Side-chain substitutions in a minibinder against an RNase III domain-containing protein

A site that mixes charged side chains, an amide and an aromatic ring asks a binder to replace the water around polar groups while also supplying a nonpolar surface. That was the problem posed to a 92-residue minibinder by a patch of loops and helices on an RNase III domain-containing protein from Thermococci.

Target sequence: MKYERNFTDKGLSKFGDSLINFVFSLALSEYLGRPTGERVPNASLSIALELSGLRHVVPPRTDKHGKGDIAEAIFAYAWLEGKITVEEAVEILKENFTEDVTHFSRRKEAIGKAFAEVFKVIKGRLDL

Starting binder sequence: SEDEILSKKLRAIKKALEEKRARGEPASEEEIAAILEVAAEKAALKYDDFQDAIDEDDEVGEVFILLMSLIGEEKFEKALAELKKIFEKLKQ

Predicted structure:
Amino acid sequence: MKYERNFTDKGLSKFGDSLINFVFSLALSEYLGRPTGERVPNASLSIALELSGLRHVVPPRTDKHGKGDIAEAIFAYAWLEGKITVEEAVEILKENFTEDVTHFSRRKEAIGKAFAEVFKVIKGRLDL
Amino acid sequence: SEDEILSKKLRAIKKALEEKRARGEPASEEEIAAILEVAAEKAALKYDDFQDAIDEDDEVGEVFILLMSLIGEEKFEKALAELKKIFEKLKQ
Repeated sequence: MKYERNFTDKGLSKFGDSLINFVFSLALSEYLGRPTGERVPNASLSIALELSGLRHVVPPRTDKHGKGDIAEAIFAYAWLEGKITVEEAVEILKENFTEDVTHFSRRKEAIGKAFAEVFKVIKGRLDL
Repeated sequence: SEDEILSKKLRAIKKALEEKRARGEPASEEEIAAILEVAAEKAALKYDDFQDAIDEDDEVGEVFILLMSLIGEEKFEKALAELKKIFEKLKQ
């Protein structure tokens, strides 16, 4: 089944929300060596779009929450199109996590930088 | 709205902490306790999960970064743990 490339679609972003938080939670659990579950902060997703060079796919005047939704939609689309697997995304995240991912004031940037590496792969494979 | 009232309180707290930092003044235990109550109420209004609240509420986050700079890391960790307890009590 082929999906329409529409990163502002609410269904796509809601599916992506479930998917990306599962990927993040799995990567974080493996990194820490214990099970845990978290949502990716919206600020981290916004940073990831910026650092991966995907700012141009975000409509003007989109707030942090809206940027997070778009990132979730991009991730979902890439996965549904077979351009990235959960396993590959998890490995990229683990390779790029630092101890800052659990720090109160530094974690949003650290998580964002790790996700930027995932989104760089997606950008290249989707030719964005 | 209650969110706007609490946001206004947090902005006033932020300003007061910025002035204390500029004067090299510490935050008192009474001030810390009052900050924790306002921050917990603001966070609990919009979030069910503590980690989500501190990650997503920029006003709470900014106040706590300033607080850390005034009271040092050891006292800050205790304050954050106390915030979590108050937050959880409000969600019961």

All structures described here, and all gains, losses and neutral effects, were computational estimates rather than measurements.

In the starting model, the binder's third helix and the beginning of its fourth made the polar contacts: D55 with target R107 and K108, E56 with target N42, and D58 with target K64. Binder residues I54, F64, F76 and L80 gathered around the ring of target F104. Each mutant was made from the parent sequence, meaning the best design up to that point, and was compared with it.

The E56K mutant was predicted to lose much of its affinity for the target. Binder E56 had rested against target N42, hydrogen bonding to both its side chain and its backbone, and with lysine the binder had no reliable placement. Lysine's ammonium group cannot accept hydrogen bonds as a carboxylate does, which probably contributed.

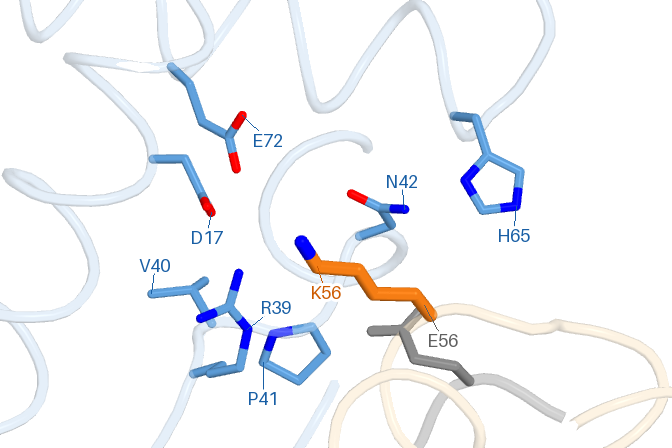
E56K near target V40, P41 and N42, with the old side chain in gray, the new one in orange and target residues in blue. Dashes in these pictures mark polar contacts in a single prediction; a bond that most other predictions lack is treated as absent in the text.

Checked in silico, D52K with E56K looked like a large downgrade. Binder D52, on the third helix, had only grazed target R39, and a lysine there might repel that arginine. However, E56K alone had already left the binding mode uncertain, so this pair revealed little about position 52.

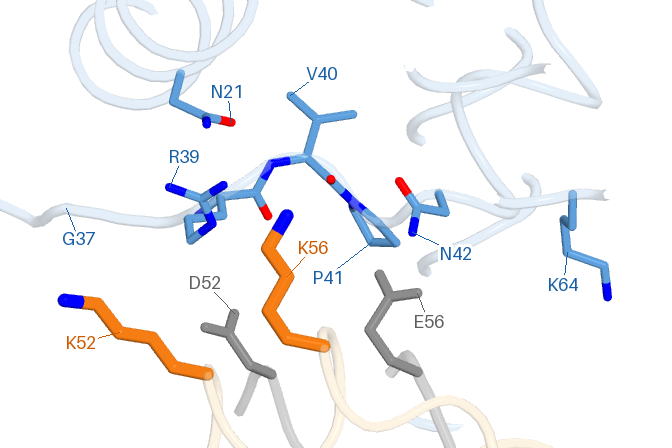
D52K and E56K, shown with target R39, P41, N42 and K64.

Predicted affinity after Q51S with D52K was sharply reduced. Binder Q51 had lightly touched target E38 and R107, while D52 lay near target R39, and the mutant found no convincing fit. Shortening the glutamine or placing a positive charge by the arginine could each have hurt, and their effects were not separable.

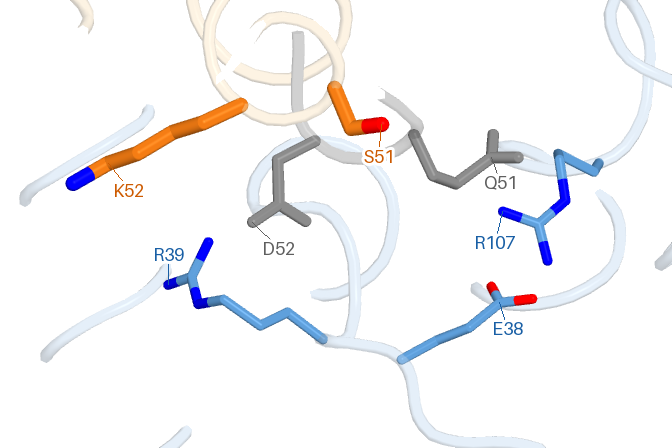
Q51S and D52K beside target E38, R39 and R107.

The D58Q mutant was expected to bind far more weakly. Binder D58 had formed a salt bridge with target K64, and no dependable complex emerged with glutamine. An amide can still hydrogen bond, so the result suggested that the negative charge mattered, although the added length may also have counted.

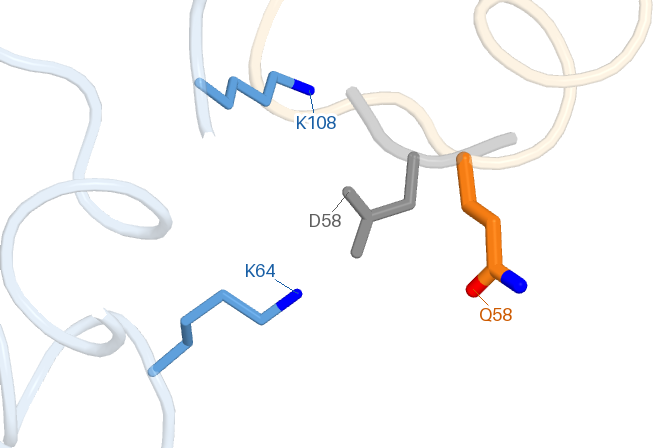
D58Q with target K64 and K108.

In the computed comparison, A44K with D55E was a major step down. Binder A44, on the second helix, had no consistent target contact, whereas D55 lay against target P41, paired with R107 and made a backbone hydrogen bond to K108. The mutant could not be placed with confidence. Lengthening the well-connected aspartate seemed the likelier cause, but it was not isolated.

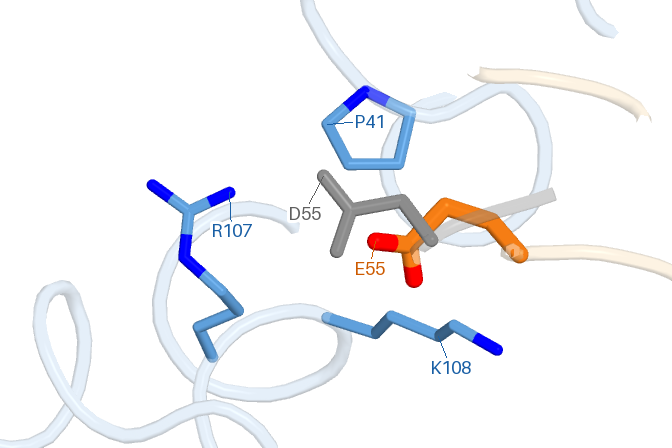
D55E among target P41, R107 and K108.

Modelled affinity after D52E with F64Q fell steeply. Binder D52 had been at the edge of contact with target R39, and F64, on the fourth helix, had pressed against target F104. A polar amide would plausibly make a poor partner for that ring, though with no settled arrangement to inspect, this mutant alone could not assign the loss.

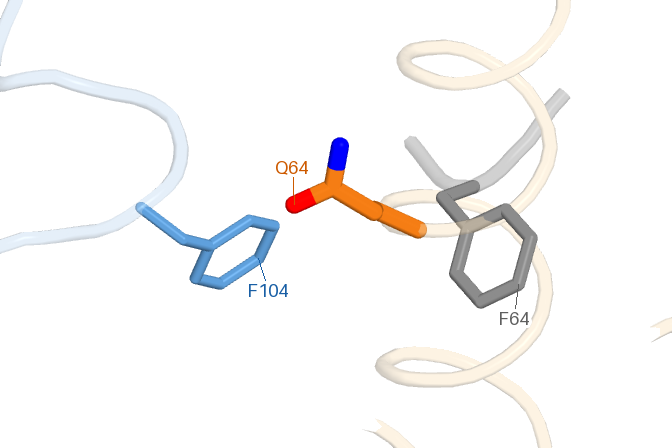
F64Q next to target F104.

The mutant carrying D55E and F76D was predicted to lose a great deal of affinity, and its position on the target was unresolved. It lengthened the acid that paired with target R107 and put a charge where the binder's fifth helix had met target F104. Stripping water from a carboxylate beside a nonpolar ring is costly, but either substitution could have been responsible.

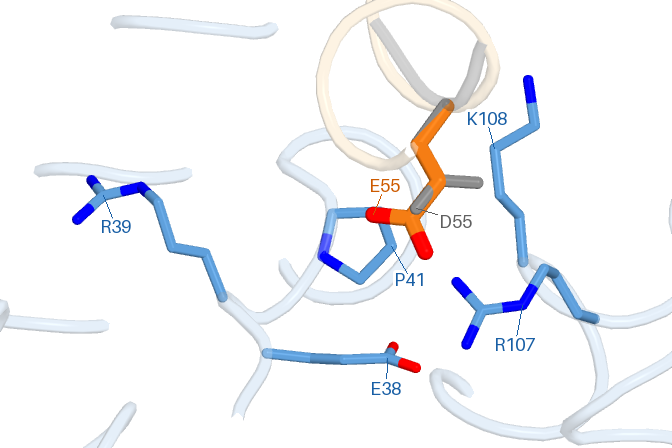
D55E laid onto the parent's pose, with target E38, P41, R107 and K108.

Evaluated in silico, P26G with E56D looked much worse than the parent sequence. Binder P26 sat in a loop with no lasting target contact, while E56 had held target N42. Glycine might have loosened the loop and aspartate might have fallen short of the asparagine, but the model was too uncertain to distinguish these possibilities.

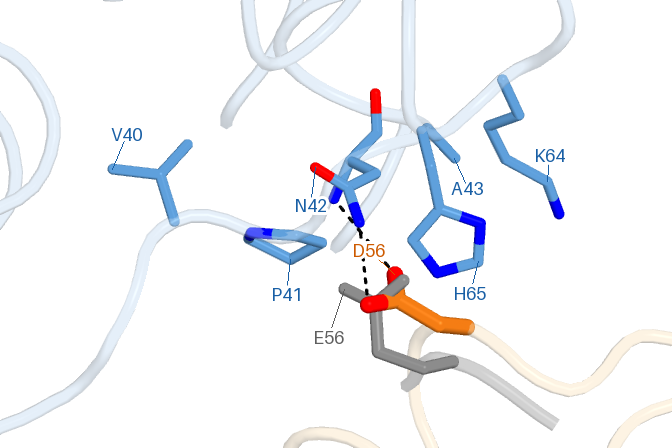
E56D near target P41, N42, A43 and K64.

Computed affinity after Q51R with E56K was greatly reduced, and no clear binding mode remained. Arginine replaced a binder glutamine that had brushed both acidic E38 and basic R107 on the target. Its effect was unreadable, because replacing the glutamate that bonded to target N42 had been very damaging by itself.

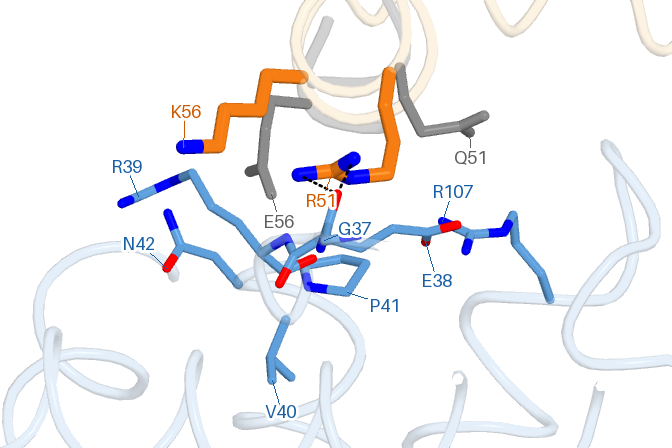
Q51R and E56K with target E38, R39, N42 and R107.

The single mutant E56D was predicted to bind much less tightly. Aspartate kept the charge of binder E56, yet the well-defined complex was lost. Together with the lysine result, this suggested that hydrogen bonding to target N42 needed both an acceptor and the reach of glutamate's extra methylene.

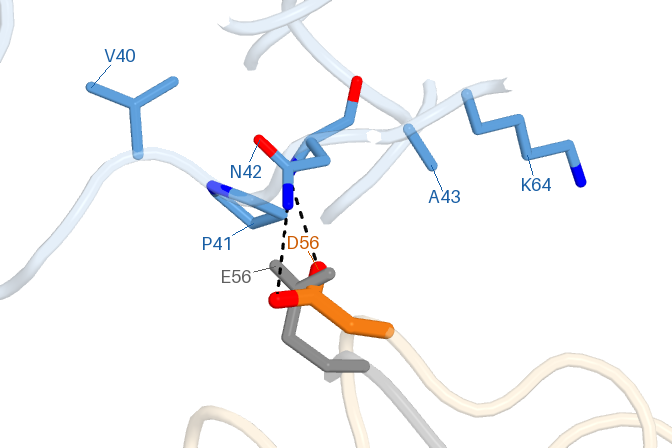
E56D alongside target V40, P41, N42 and A43.

Checked computationally, Q51M looked like a severe downgrade. Binder Q51 had made only glancing contact with target E38 and R107, yet the similarly sized methionine left no trustworthy placement. A polar group may be needed between those charges, but the contacts did not explain so large an effect.

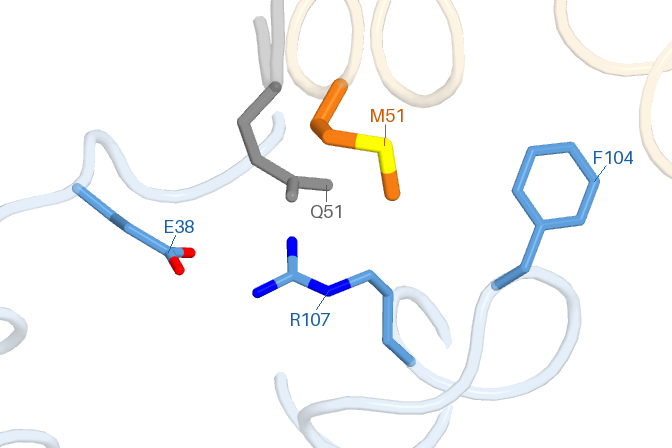
Q51M superimposed on the parent's pose, with target E38, F104 and R107.

Predicted affinity after I65V was essentially unchanged, and the parent sequence was retained. Binder I65, on the fourth helix, had skimmed target F104 and S105, and valine skimmed only F104. The missing carbon apparently contributed little at this margin of the interface.

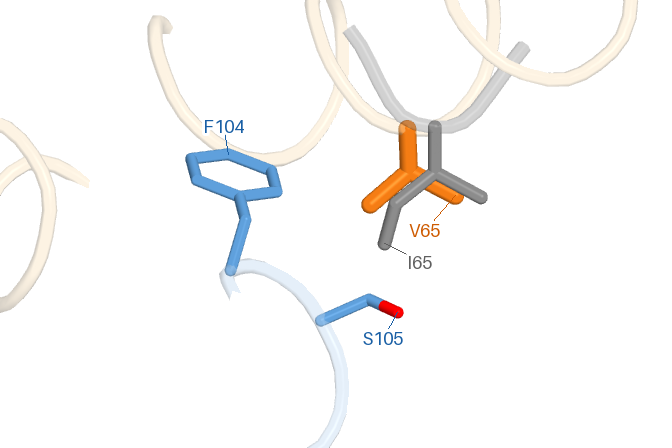
I65V beside target F104 and S105.

The mutant combining E56D and I65Q was expected to give up much of its affinity. It shortened the binder's link to target N42 and added a polar group near target F104 and S105, and it had no well-defined pose. E56D had caused a large loss alone, so the glutamine could not be judged.

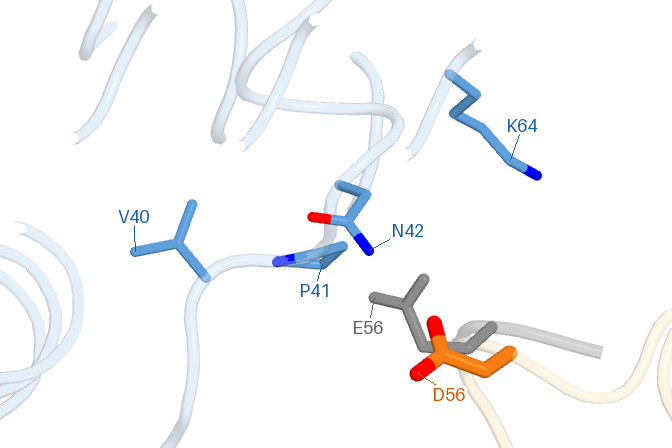
E56D with target V40, P41, N42 and K64.

Checked in silico, D52E alone looked like an upgrade, and it entered the parent sequence. Where aspartate had scarcely reached target R39, binder E52 lay against the arginine and formed a salt bridge, presumably because of its greater length. In hindsight, this pointed to F64Q as the damaging member of the earlier pair.

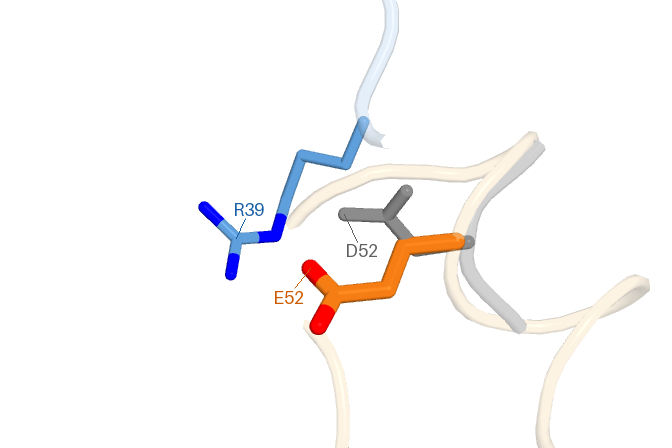
D52E next to target R39.

Modelled affinity after M68E improved, and this substitution was also carried forward. Binder M68, on the fourth helix, had lightly touched target S105, and glutamate made similarly faint contact with target H103 and S105. A charged side chain may have suited this polar edge better, but the contacts offered no clear explanation.

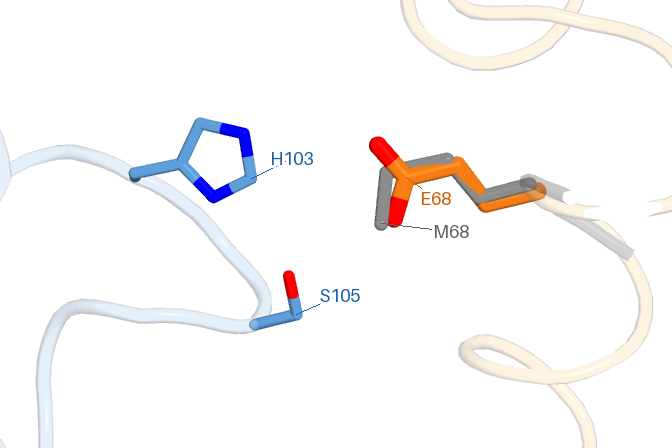
M68E near target H103 and S105.

The E56K mutant of the parent sequence, which now carried E52 and E68, was predicted to lose affinity heavily. Binder E56 had still been hydrogen bonded to target N42, and lysine again left the complex poorly defined. The gains elsewhere apparently could not compensate for that interaction.

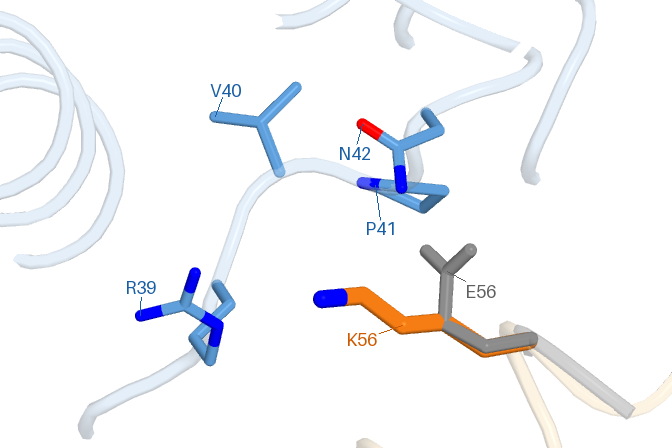
E56K laid onto the parent's pose, with target R39, V40, P41 and N42.

By computation, D55I looked like a large step backward, with no credible docking arrangement. Isoleucine removed a possible repulsion between binder D55 and target E38, but it could not form the salt bridge to target R107. Since both mutants containing D55E had also fared badly, this spot may have required the size of aspartate as well as its charge.

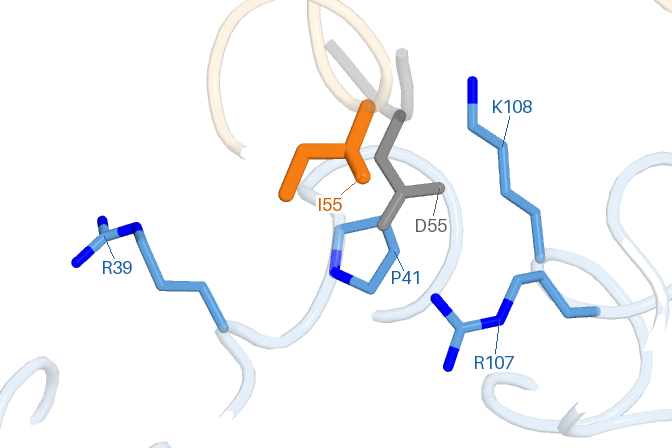
D55I among target R39, P41, R107 and K108.

Predicted affinity after F64L with L80Y increased, and both substitutions joined the parent sequence. Binder L64 and Y80 lay against target F104, as their predecessors had. Around them, binder I65 settled against target F104 and S105, and binder E68 closed on the ring, while binder I54 lost its packing there. A smaller residue on the fourth helix and a larger one on the fifth may have reshaped the pocket, but neither could be credited alone.

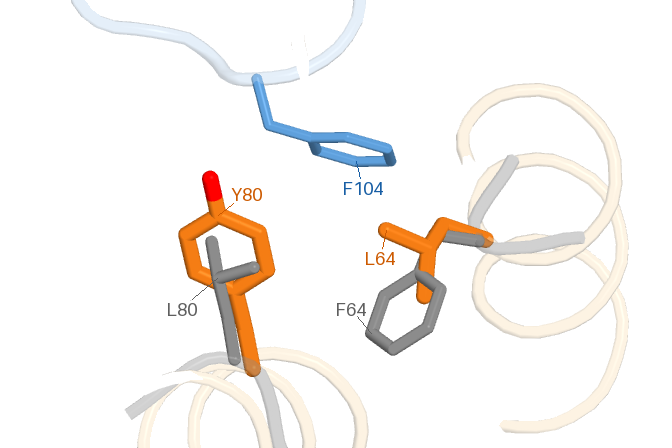
F64L and L80Y around target F104.

Checked in silico, E68P looked like a downgrade and was not kept. Binder E68 had been in close contact with target F104, which proline only brushed. Proline also lacks the backbone amide hydrogen that a helix uses, so it may have distorted the fourth helix as well.

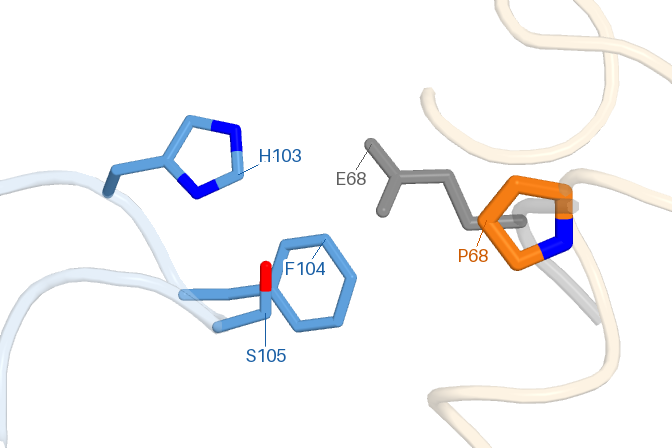
E68P with target H103, F104 and S105.

The best design overall carried D52E, F64L, M68E and L80Y. It was predicted to bind far better than the starting design, and its interface was modelled with confidence.

Final binder sequence: SEDEILSKKLRAIKKALEEKRARGEPASEEEIAAILEVAAEKAALKYDDFQEAIDEDDEVGEVLILLESLIGEEKFEKAYAELKKIFEKLKQ

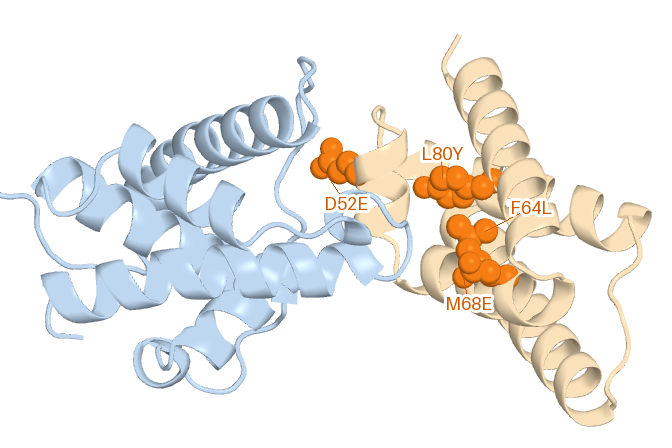
The whole final complex, with the target in pale blue, the binder in pale orange and the side chains that differ from the start as orange spheres.

Taken together, the predictions favored a row of acidic binder side chains, each matched to its target partner. Glutamate at 52 reached target R39, aspartate at 55 engaged target P41, R107 and K108, glutamate at 56 hydrogen bonded to target N42, and aspartate at 58 paired with target K64. Glutamine was preferred at binder position 51, where it rested against target R107 in the final model. The other part of the interface was a largely nonpolar pocket for target F104, best formed by binder L64 and Y80 together with I65, F76 and E68. Valine was tolerated at 65, though it was tried only before the pocket changed.

The predictions argued against shortening or reversing the charge of binder E56, removing the charge at 55 or 58, and placing methionine at 51 or proline at 68. They also disfavored glutamine at 64 and, less certainly because other substitutions came with them, lysine at 52, glutamate at 55 and aspartate at 76. What they favored was carboxylates of suitable reach facing the target's basic and amide groups, beside a close-fitting pocket for its phenylalanine ring.